The binder covers a surface of dihydrofolate reductase, from a bacterium of the Terrabacteria group, where helices and loops surround a cleft floored by strands. Hydrophobic side chains line much of the cleft, with many charged ones along its rim.

Target sequence: MISMIWAMDESNLIGKDNKMPWHIKEDLIYYKNTTKNHNVLMGYNNYLSMCEYYKERPFPYFHTYVLTHNEINDSRVSRINKLEDALKIDDLFIVGGATVYKQFFPFADKLYISYIKGVHEGDTYIDFLNLNEFELESLKETELVKYTIYRRKK

Starting binder: GLEGMSPEELEAEADRRLKELFERRPEYVKAYSVLRNSDPAVEGVTEEEKEEGRRFLEFLDRVVDAESAEEVLRLIAEF

A model of the two together, with the target as the first chain:
Amino acid sequence: MISMIWAMDESNLIGKDNKMPWHIKEDLIYYKNTTKNHNVLMGYNNYLSMCEYYKERPFPYFHTYVLTHNEINDSRVSRINKLEDALKIDDLFIVGGATVYKQFFPFADKLYISYIKGVHEGDTYIDFLNLNEFELESLKETELVKYTIYRRKK
Amino acid sequence: GLEGMSPEELEAEADRRLKELFERRPEYVKAYSVLRNSDPAVEGVTEEEKEEGRRFLEFLDRVVDAESAEEVLRLIAEF
Repeated sequence: MISMIWAMDESNLIGKDNKMPWHIKEDLIYYKNTTKNHNVLMGYNNYLSMCEYYKERPFPYFHTYVLTHNEINDSRVSRINKLEDALKIDDLFIVGGATVYKQFFPFADKLYISYIKGVHEGDTYIDFLNLNEFELESLKETELVKYTIYRRKK
Repeated sequence: GLEGMSPEELEAEADRRLKELFERRPEYVKAYSVLRNSDPAVEGVTEEEKEEGRRFLEFLDRVVDAESAEEVLRLIAEF
């Protein structure tokens, strides 16, 4: 099963100057609890950012895959250089960035989308989202966030 | 003071103080973005800012794992 998880505002914004334009504790806790003990896949730039901040510490996932042609010398991760090889991984969460989300969207079985209340200024948007092939599986709304889970129709 | 607060009031106070902490430095929002796995770039960030961001990221990891509002408030006070 391929899952994707991200947060965006009401205008589908996910970033400004390569950082989120919001900081919400409940959404961070939700993300961490949702992705812990699962396999994850991220892009190379996301991996580099993880390395800068985690240094030698383990990443907070069951196993981490990095979609890249670049060589990686890091025992914490496995490199994937073809998208097709990632599709064989069971129980996989796609955790970003924007380009990786777009590549995996046609194959996603589940979407975990946190809708951050409001509209913000930024430069990076989800521009591929089409929910016609999905049905809403779960919805929970707080004052700050609307948490949705969509499942692809069979 | 925190004396006499209900559990709900303690949770709200922890949330207020945590929000204030996020707003003290731009690098704290950056550390949040890395922990949320949403932001790959570190452009325009000094090594000192990155080190402070790492310190905040380690604090956030503890906050996420905390089992009570009292523990969160204690972590904030120690930070």

All structures here are models, and computation, not experiment, decided whether a change strengthens, weakens or maintains binding. Each mutant is made from and compared with the reference, the best design so far. Mutations are always in the binder.

What does D39A do to a loop aspartate that lies against target Asn18 and Lys19 and hydrogen-bonds through its backbone to Ser49? It is expected to enhance affinity, and the mutant becomes the reference. Alanine keeps only the backbone bond, while binder Ala31 gains contact with target Tyr53. The carboxylate may have cost more to strip of water than it repaid.

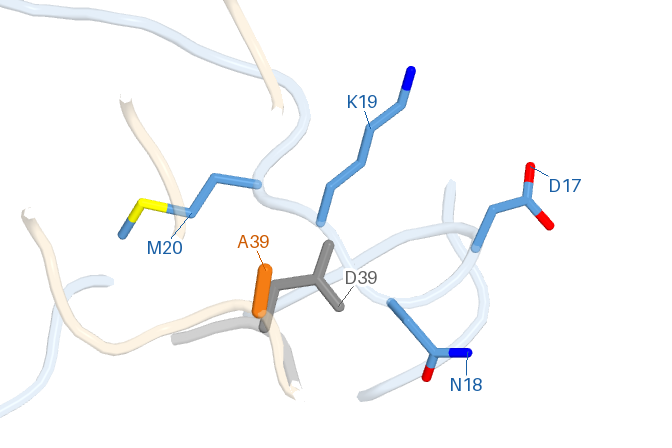
D39A beside target Asn18, Lys19 and Met20, with the old side chain gray, the new one orange and target residues blue. In every panel, a dashed line is a polar contact in that particular model; only those that persist from model to model count as bonds in the text.

How does V34Q fare, given that the valine rests on target Ser49, Met50 and Tyr53? The predicted effect is negative. Glutamine keeps those neighbors and hydrogen-bonds to Ser49, but binder Ala31 loses target Tyr53. A polar amide probably suits this largely greasy patch less well.

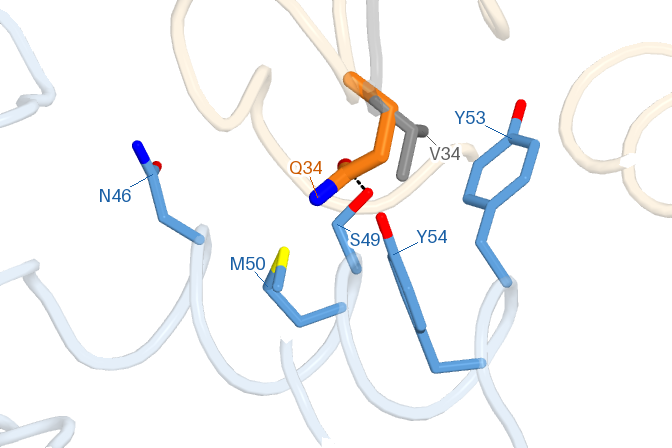
V34Q with target Ser49, Met50 and Tyr53.

What follows from R36L+E58T, where the arginine contacts target Met20, Leu28 and Tyr31 and pairs with Asp27, and the glutamate pairs with target Arg57? Predicted affinity is about unchanged, and the reference stays. Both salt bridges go, but leucine still meets Leu28 and Tyr31. Hydrophobic contact may make up for the lost charges.

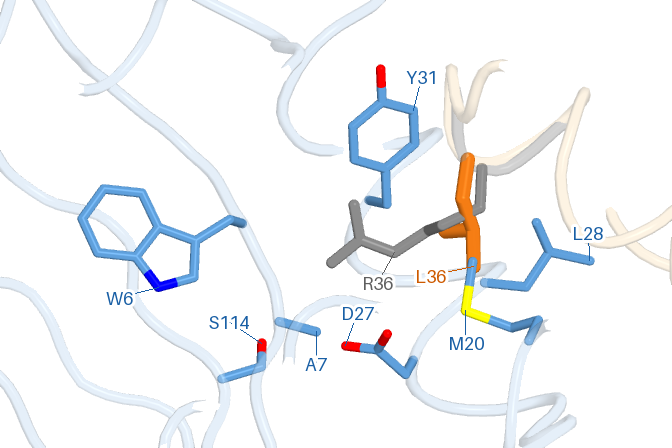
R36L among target Met20, Asp27, Leu28 and Tyr31.

What happens when E11Q neutralizes a glutamate salt-bridged to target Lys25? The mutant is less likely to bind, by the model. Glutamine finds no lasting partner despite its similar shape, which suggests that the charge matters here.

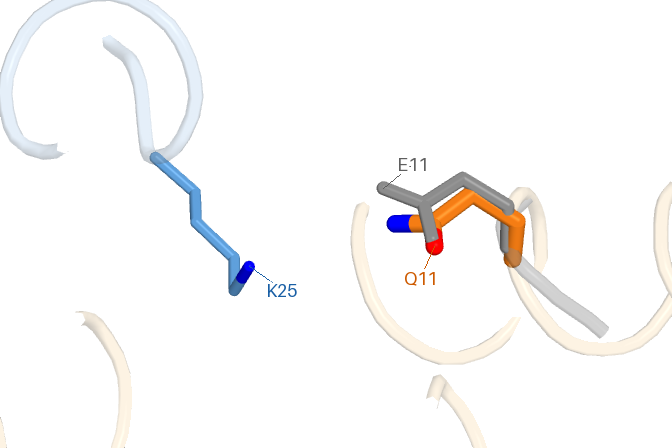
E11Q opposite target Lys25.

How does the complex respond to F22P, in the first helix, where phenylalanine leans on target His23? The mutation is predicted to destabilize it greatly. The binder shifts, proline only grazes target Lys25, and binder Glu11 loses its salt bridge. Proline lacks both the aromatic ring and a backbone NH, so it probably disturbs the helix as well as the contact.

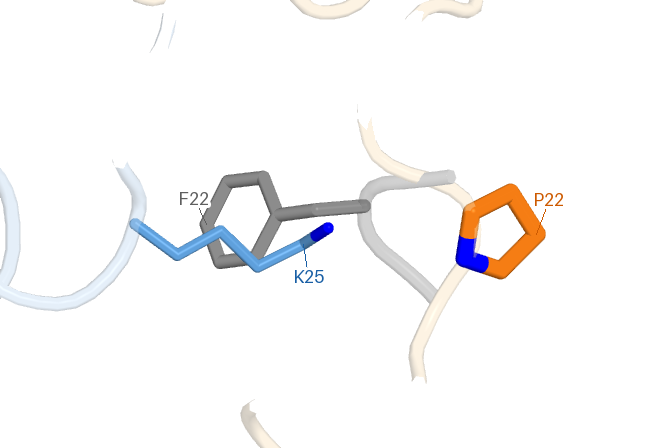
F22P near target Lys25, with the old binder laid onto the new pose.

What about R36W+E58A, again replacing the residues paired with target Asp27 and Arg57? This pair is expected to reduce affinity. Tryptophan reaches target Trp6, Ala7, Asp27 and Tyr31, but both salt bridges vanish, as does binder Ala39's bond to target Ser49. The rigid ring may displace its neighbors, though the mutations cannot be separated.

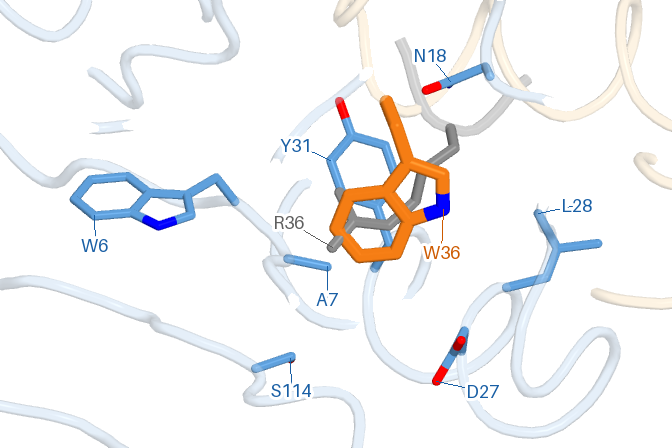
R36W with target Trp6, Ala7, Asp27 and Tyr31.

Where does K30Y lead, starting from a lysine that only brushes target Lys19 and Tyr53? The predicted effect is strongly negative. Tyrosine settles against Lys19, but the binder moves, breaking the links from its Glu11 to target Lys25 and its Tyr32 to target Ile24. A flexible, charged side chain may be easier to accommodate here.

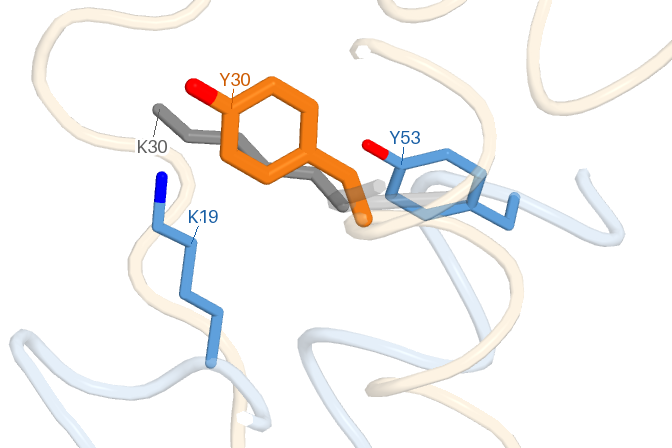
K30Y with target Lys19 and Tyr53.

Binder Asn37 touches target Tyr31 and Val95, bonding to the Val95 backbone and, through its own backbone, to Asn46. What does N37P do? It is predicted to destabilize the complex. Proline retains the nonpolar contacts but neither hydrogen bond, and the loop also loses backbone bonds to target Ser49. Polar anchoring seems important at this spot.

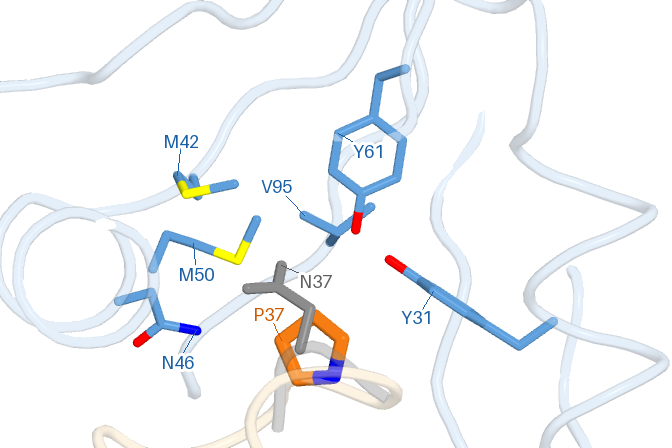
N37P among target Tyr31, Asn46 and Val95.

What is the effect of P40M, where proline sits against target Asn18 and Asn45 with its backbone bonded to Ser49? By the model, the mutant is far less likely to bind. No reliable binding arrangement emerges, so contacts cannot explain the result. Proline's rigidity may hold the loop in shape.

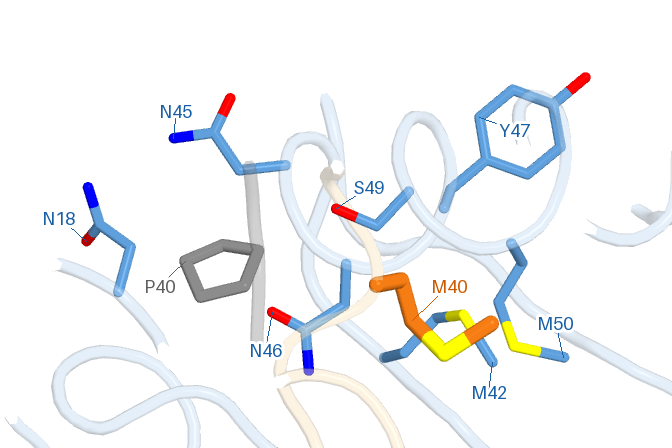
P40M near target Asn18, Asn45 and Ser49, with the mutant laid onto the earlier design's pose.

How does N37G+V42P compare, replacing that same asparagine and a valine lying against target Glu52 and Tyr53? Affinity is expected to fall. Glycine keeps only the backbone bond to target Asn46, and proline hardly reaches Tyr53. Either loss could be responsible, although both replacements of Asn37 forfeit its bond to target Val95.

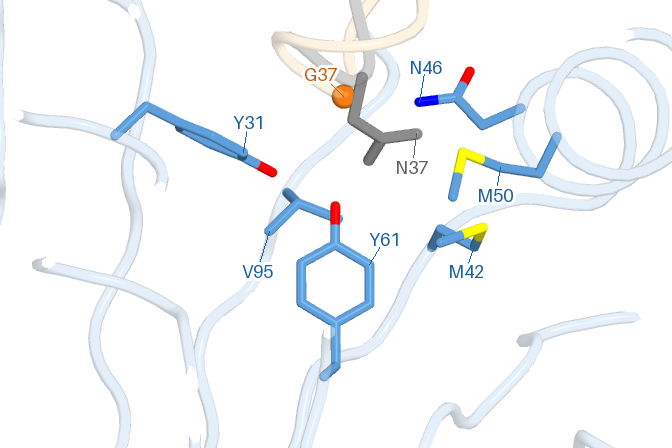
N37G with target Tyr31, Asn46 and Val95.

What comes of A31L+L57F, enlarging two residues that touch target Tyr53, with the leucine also meeting Tyr54? The pair is predicted to destabilize the complex severely. Both keep their partners, but binder Glu11 loses target Lys25 and binder Tyr32 loses its bond to target Ile24. Extra bulk on one side may pry the binder from the other.

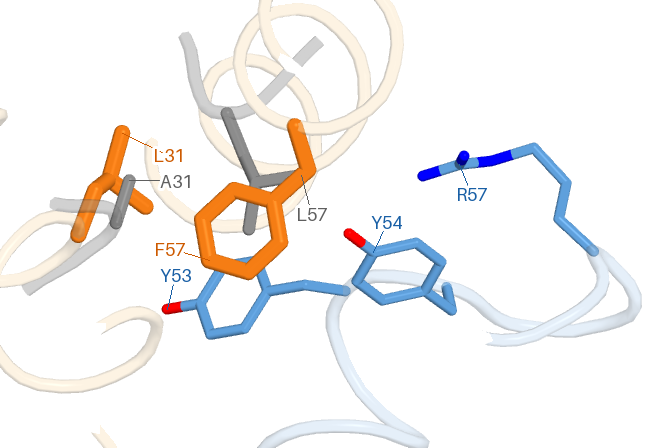
A31L+L57F beside target Tyr53 and Tyr54.

And V29S, at a valine only marginally in contact with target Met20 and His23? The predicted effect is positive, making this the new reference. Serine nestles against His23 and hydrogen-bonds to it. A small hydroxyl plausibly suits the imidazole better than valine's methyl groups do.

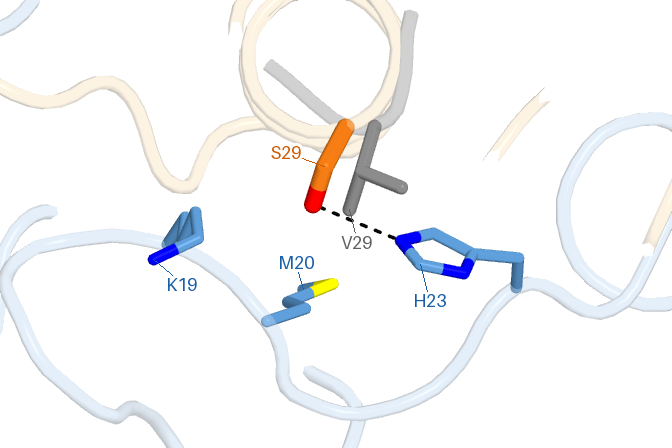
V29S with target Lys19, Met20 and His23.

What does D15Q+S33Y bring, when the aspartate skims target Lys25 and the serine touches target Lys19 and bonds to the Met20 backbone? The model makes this mutant less likely to bind. Glutamine bonds to the backbone of target His23 and Lys25, and tyrosine spreads over target Gly15, Asn18, Lys19 and Met20. Yet the serine's bond is gone, and binder Ser29, Tyr32 and Arg36 lose contacts, perhaps outweighing the gains.

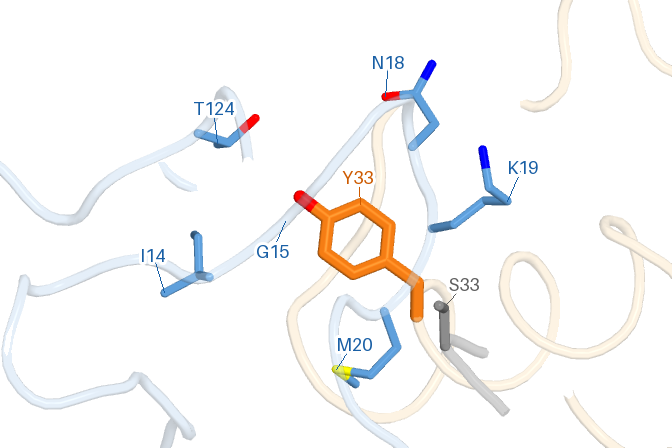
S33Y with target Gly15, Asn18, Lys19 and Met20.

Binder Tyr32 lies among target Met20, Trp22, His23, Ile24 and Leu28, bonding to the Ile24 backbone. What changes with Y32F? Predicted affinity holds roughly steady, so the reference is kept. Phenylalanine gives up the hydrogen bond and Trp22 but retains the rest, suggesting that the ring does most of the work.

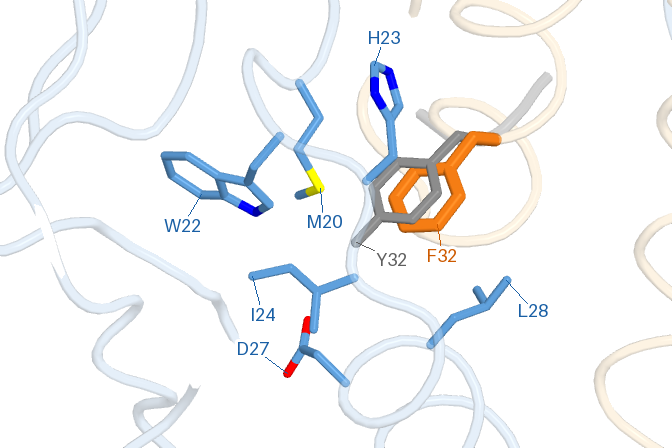
Y32F among target Met20, His23, Ile24 and Leu28.

How does V64W play out, at a valine touching target Leu28, Ile29 and Lys32? It is expected to reduce affinity sharply. Tryptophan keeps only Lys32, and binder Asp65 loses its salt bridge to that lysine. The indole is probably too large for the spot that valine fills.

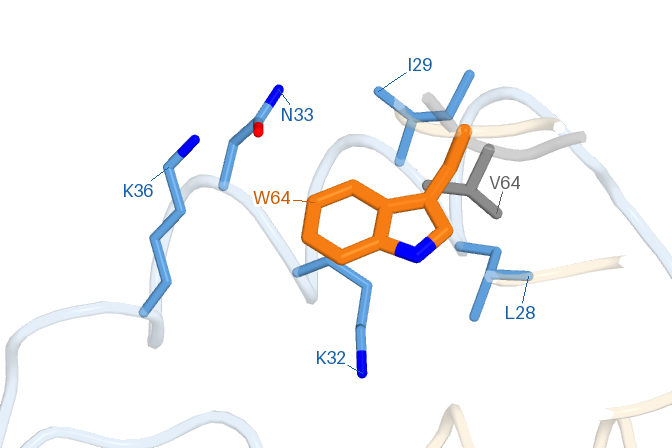
V64W beside target Leu28, Ile29 and Lys32.

What results from K30L+R36N, changing the lysine near target Lys19 and the arginine that contacts target Met20, Leu28 and Tyr31 and bonds to Asp27 and Ser114? The mutant is much less likely to bind, by the model. Leucine touches Lys19, while asparagine retains only Met20. Asparagine offers neither arginine's charge nor the hydrophobic surface of the earlier Leu36, but Lys30 was sensitive on its own, so either mutation could be responsible.

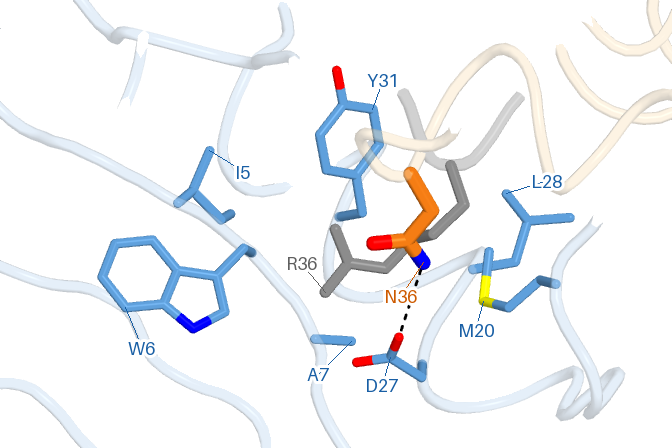
R36N with target Met20, Asp27, Leu28 and Tyr31.

What is the result of S38Y+A41P, where the serine touches target Met20 and the alanine has no consistent partner? The pair is predicted to stabilize the complex and becomes the reference. Tyrosine extends across target Ile14, Gly15, Asn18, Lys19 and Met20, and proline meets Asn18. Broader contact and a stiffer loop could both help, but neither mutation was tested alone.

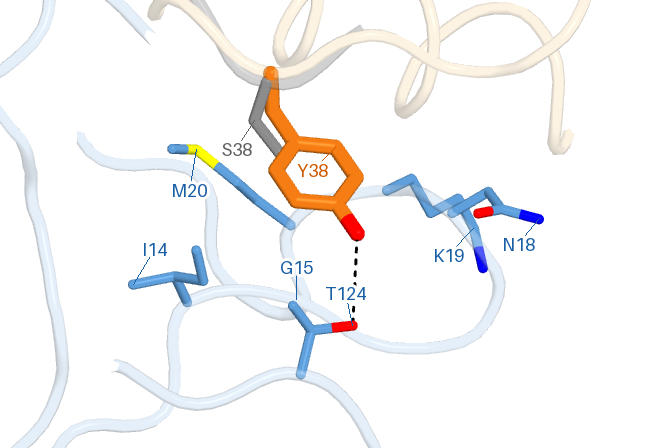
S38Y against target Ile14, Gly15, Asn18, Lys19 and Met20.

How does F22H+A39V fare, with the phenylalanine against target His23 and the alanine against target Asn46? The predicted effect is large and negative. Histidine still touches His23, valine meets target Ser49, and binder Ser29 loses its snug contact with His23. These modest changes do not account for so large a drop.

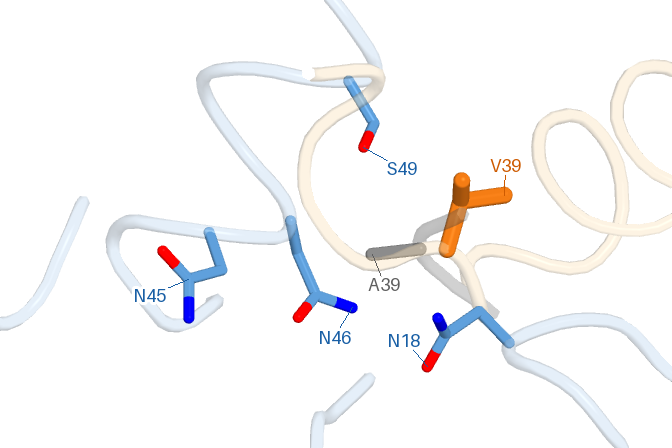
A39V near target Asn46 and Ser49.

The best design overall carries V29S+S38Y+D39A+A41P and is expected to bind far better than the starting binder.

Its sequence: GLEGMSPEELEAEADRRLKELFERRPEYSKAYSVLRNYAPPVEGVTEEEKEEGRRFLEFLDRVVDAESAEEVLRLIAEF

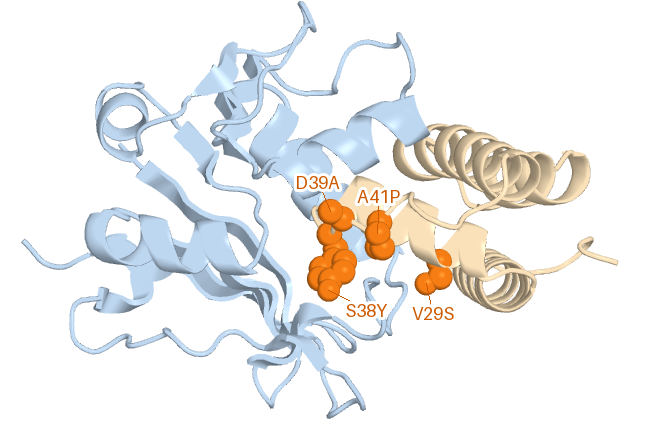
The whole final complex, with the target pale blue, the binder pale orange and side chains that differ from the start as orange spheres.

Against this target, the predictions favor an aromatic ring at binder position 32 beside target Met20 and Leu28, Phe22 and a small hydrogen-bonding Ser29 at target His23, and an acidic Glu11 facing target Lys25. Position 36 accepts arginine, which pairs with target Asp27, or apparently leucine. Modest hydrophobic side chains suit binder positions 31, 34 and 57 around target Tyr53, and position 64 at target Leu28 and Ile29. In the binder's loop, the models favor Asn37 bonded to the target's Val95 backbone, a small uncharged Ala39, a rigid Pro40, and Tyr38 together with Pro41 near target Asn18.

The predictions argue against proline at binder position 22 or 37, a polar amide at 34, large rings at 30 or 64, and enlarging 31 and 57 together. Added contacts at one position are a poor trade when they loosen the binder's hold elsewhere.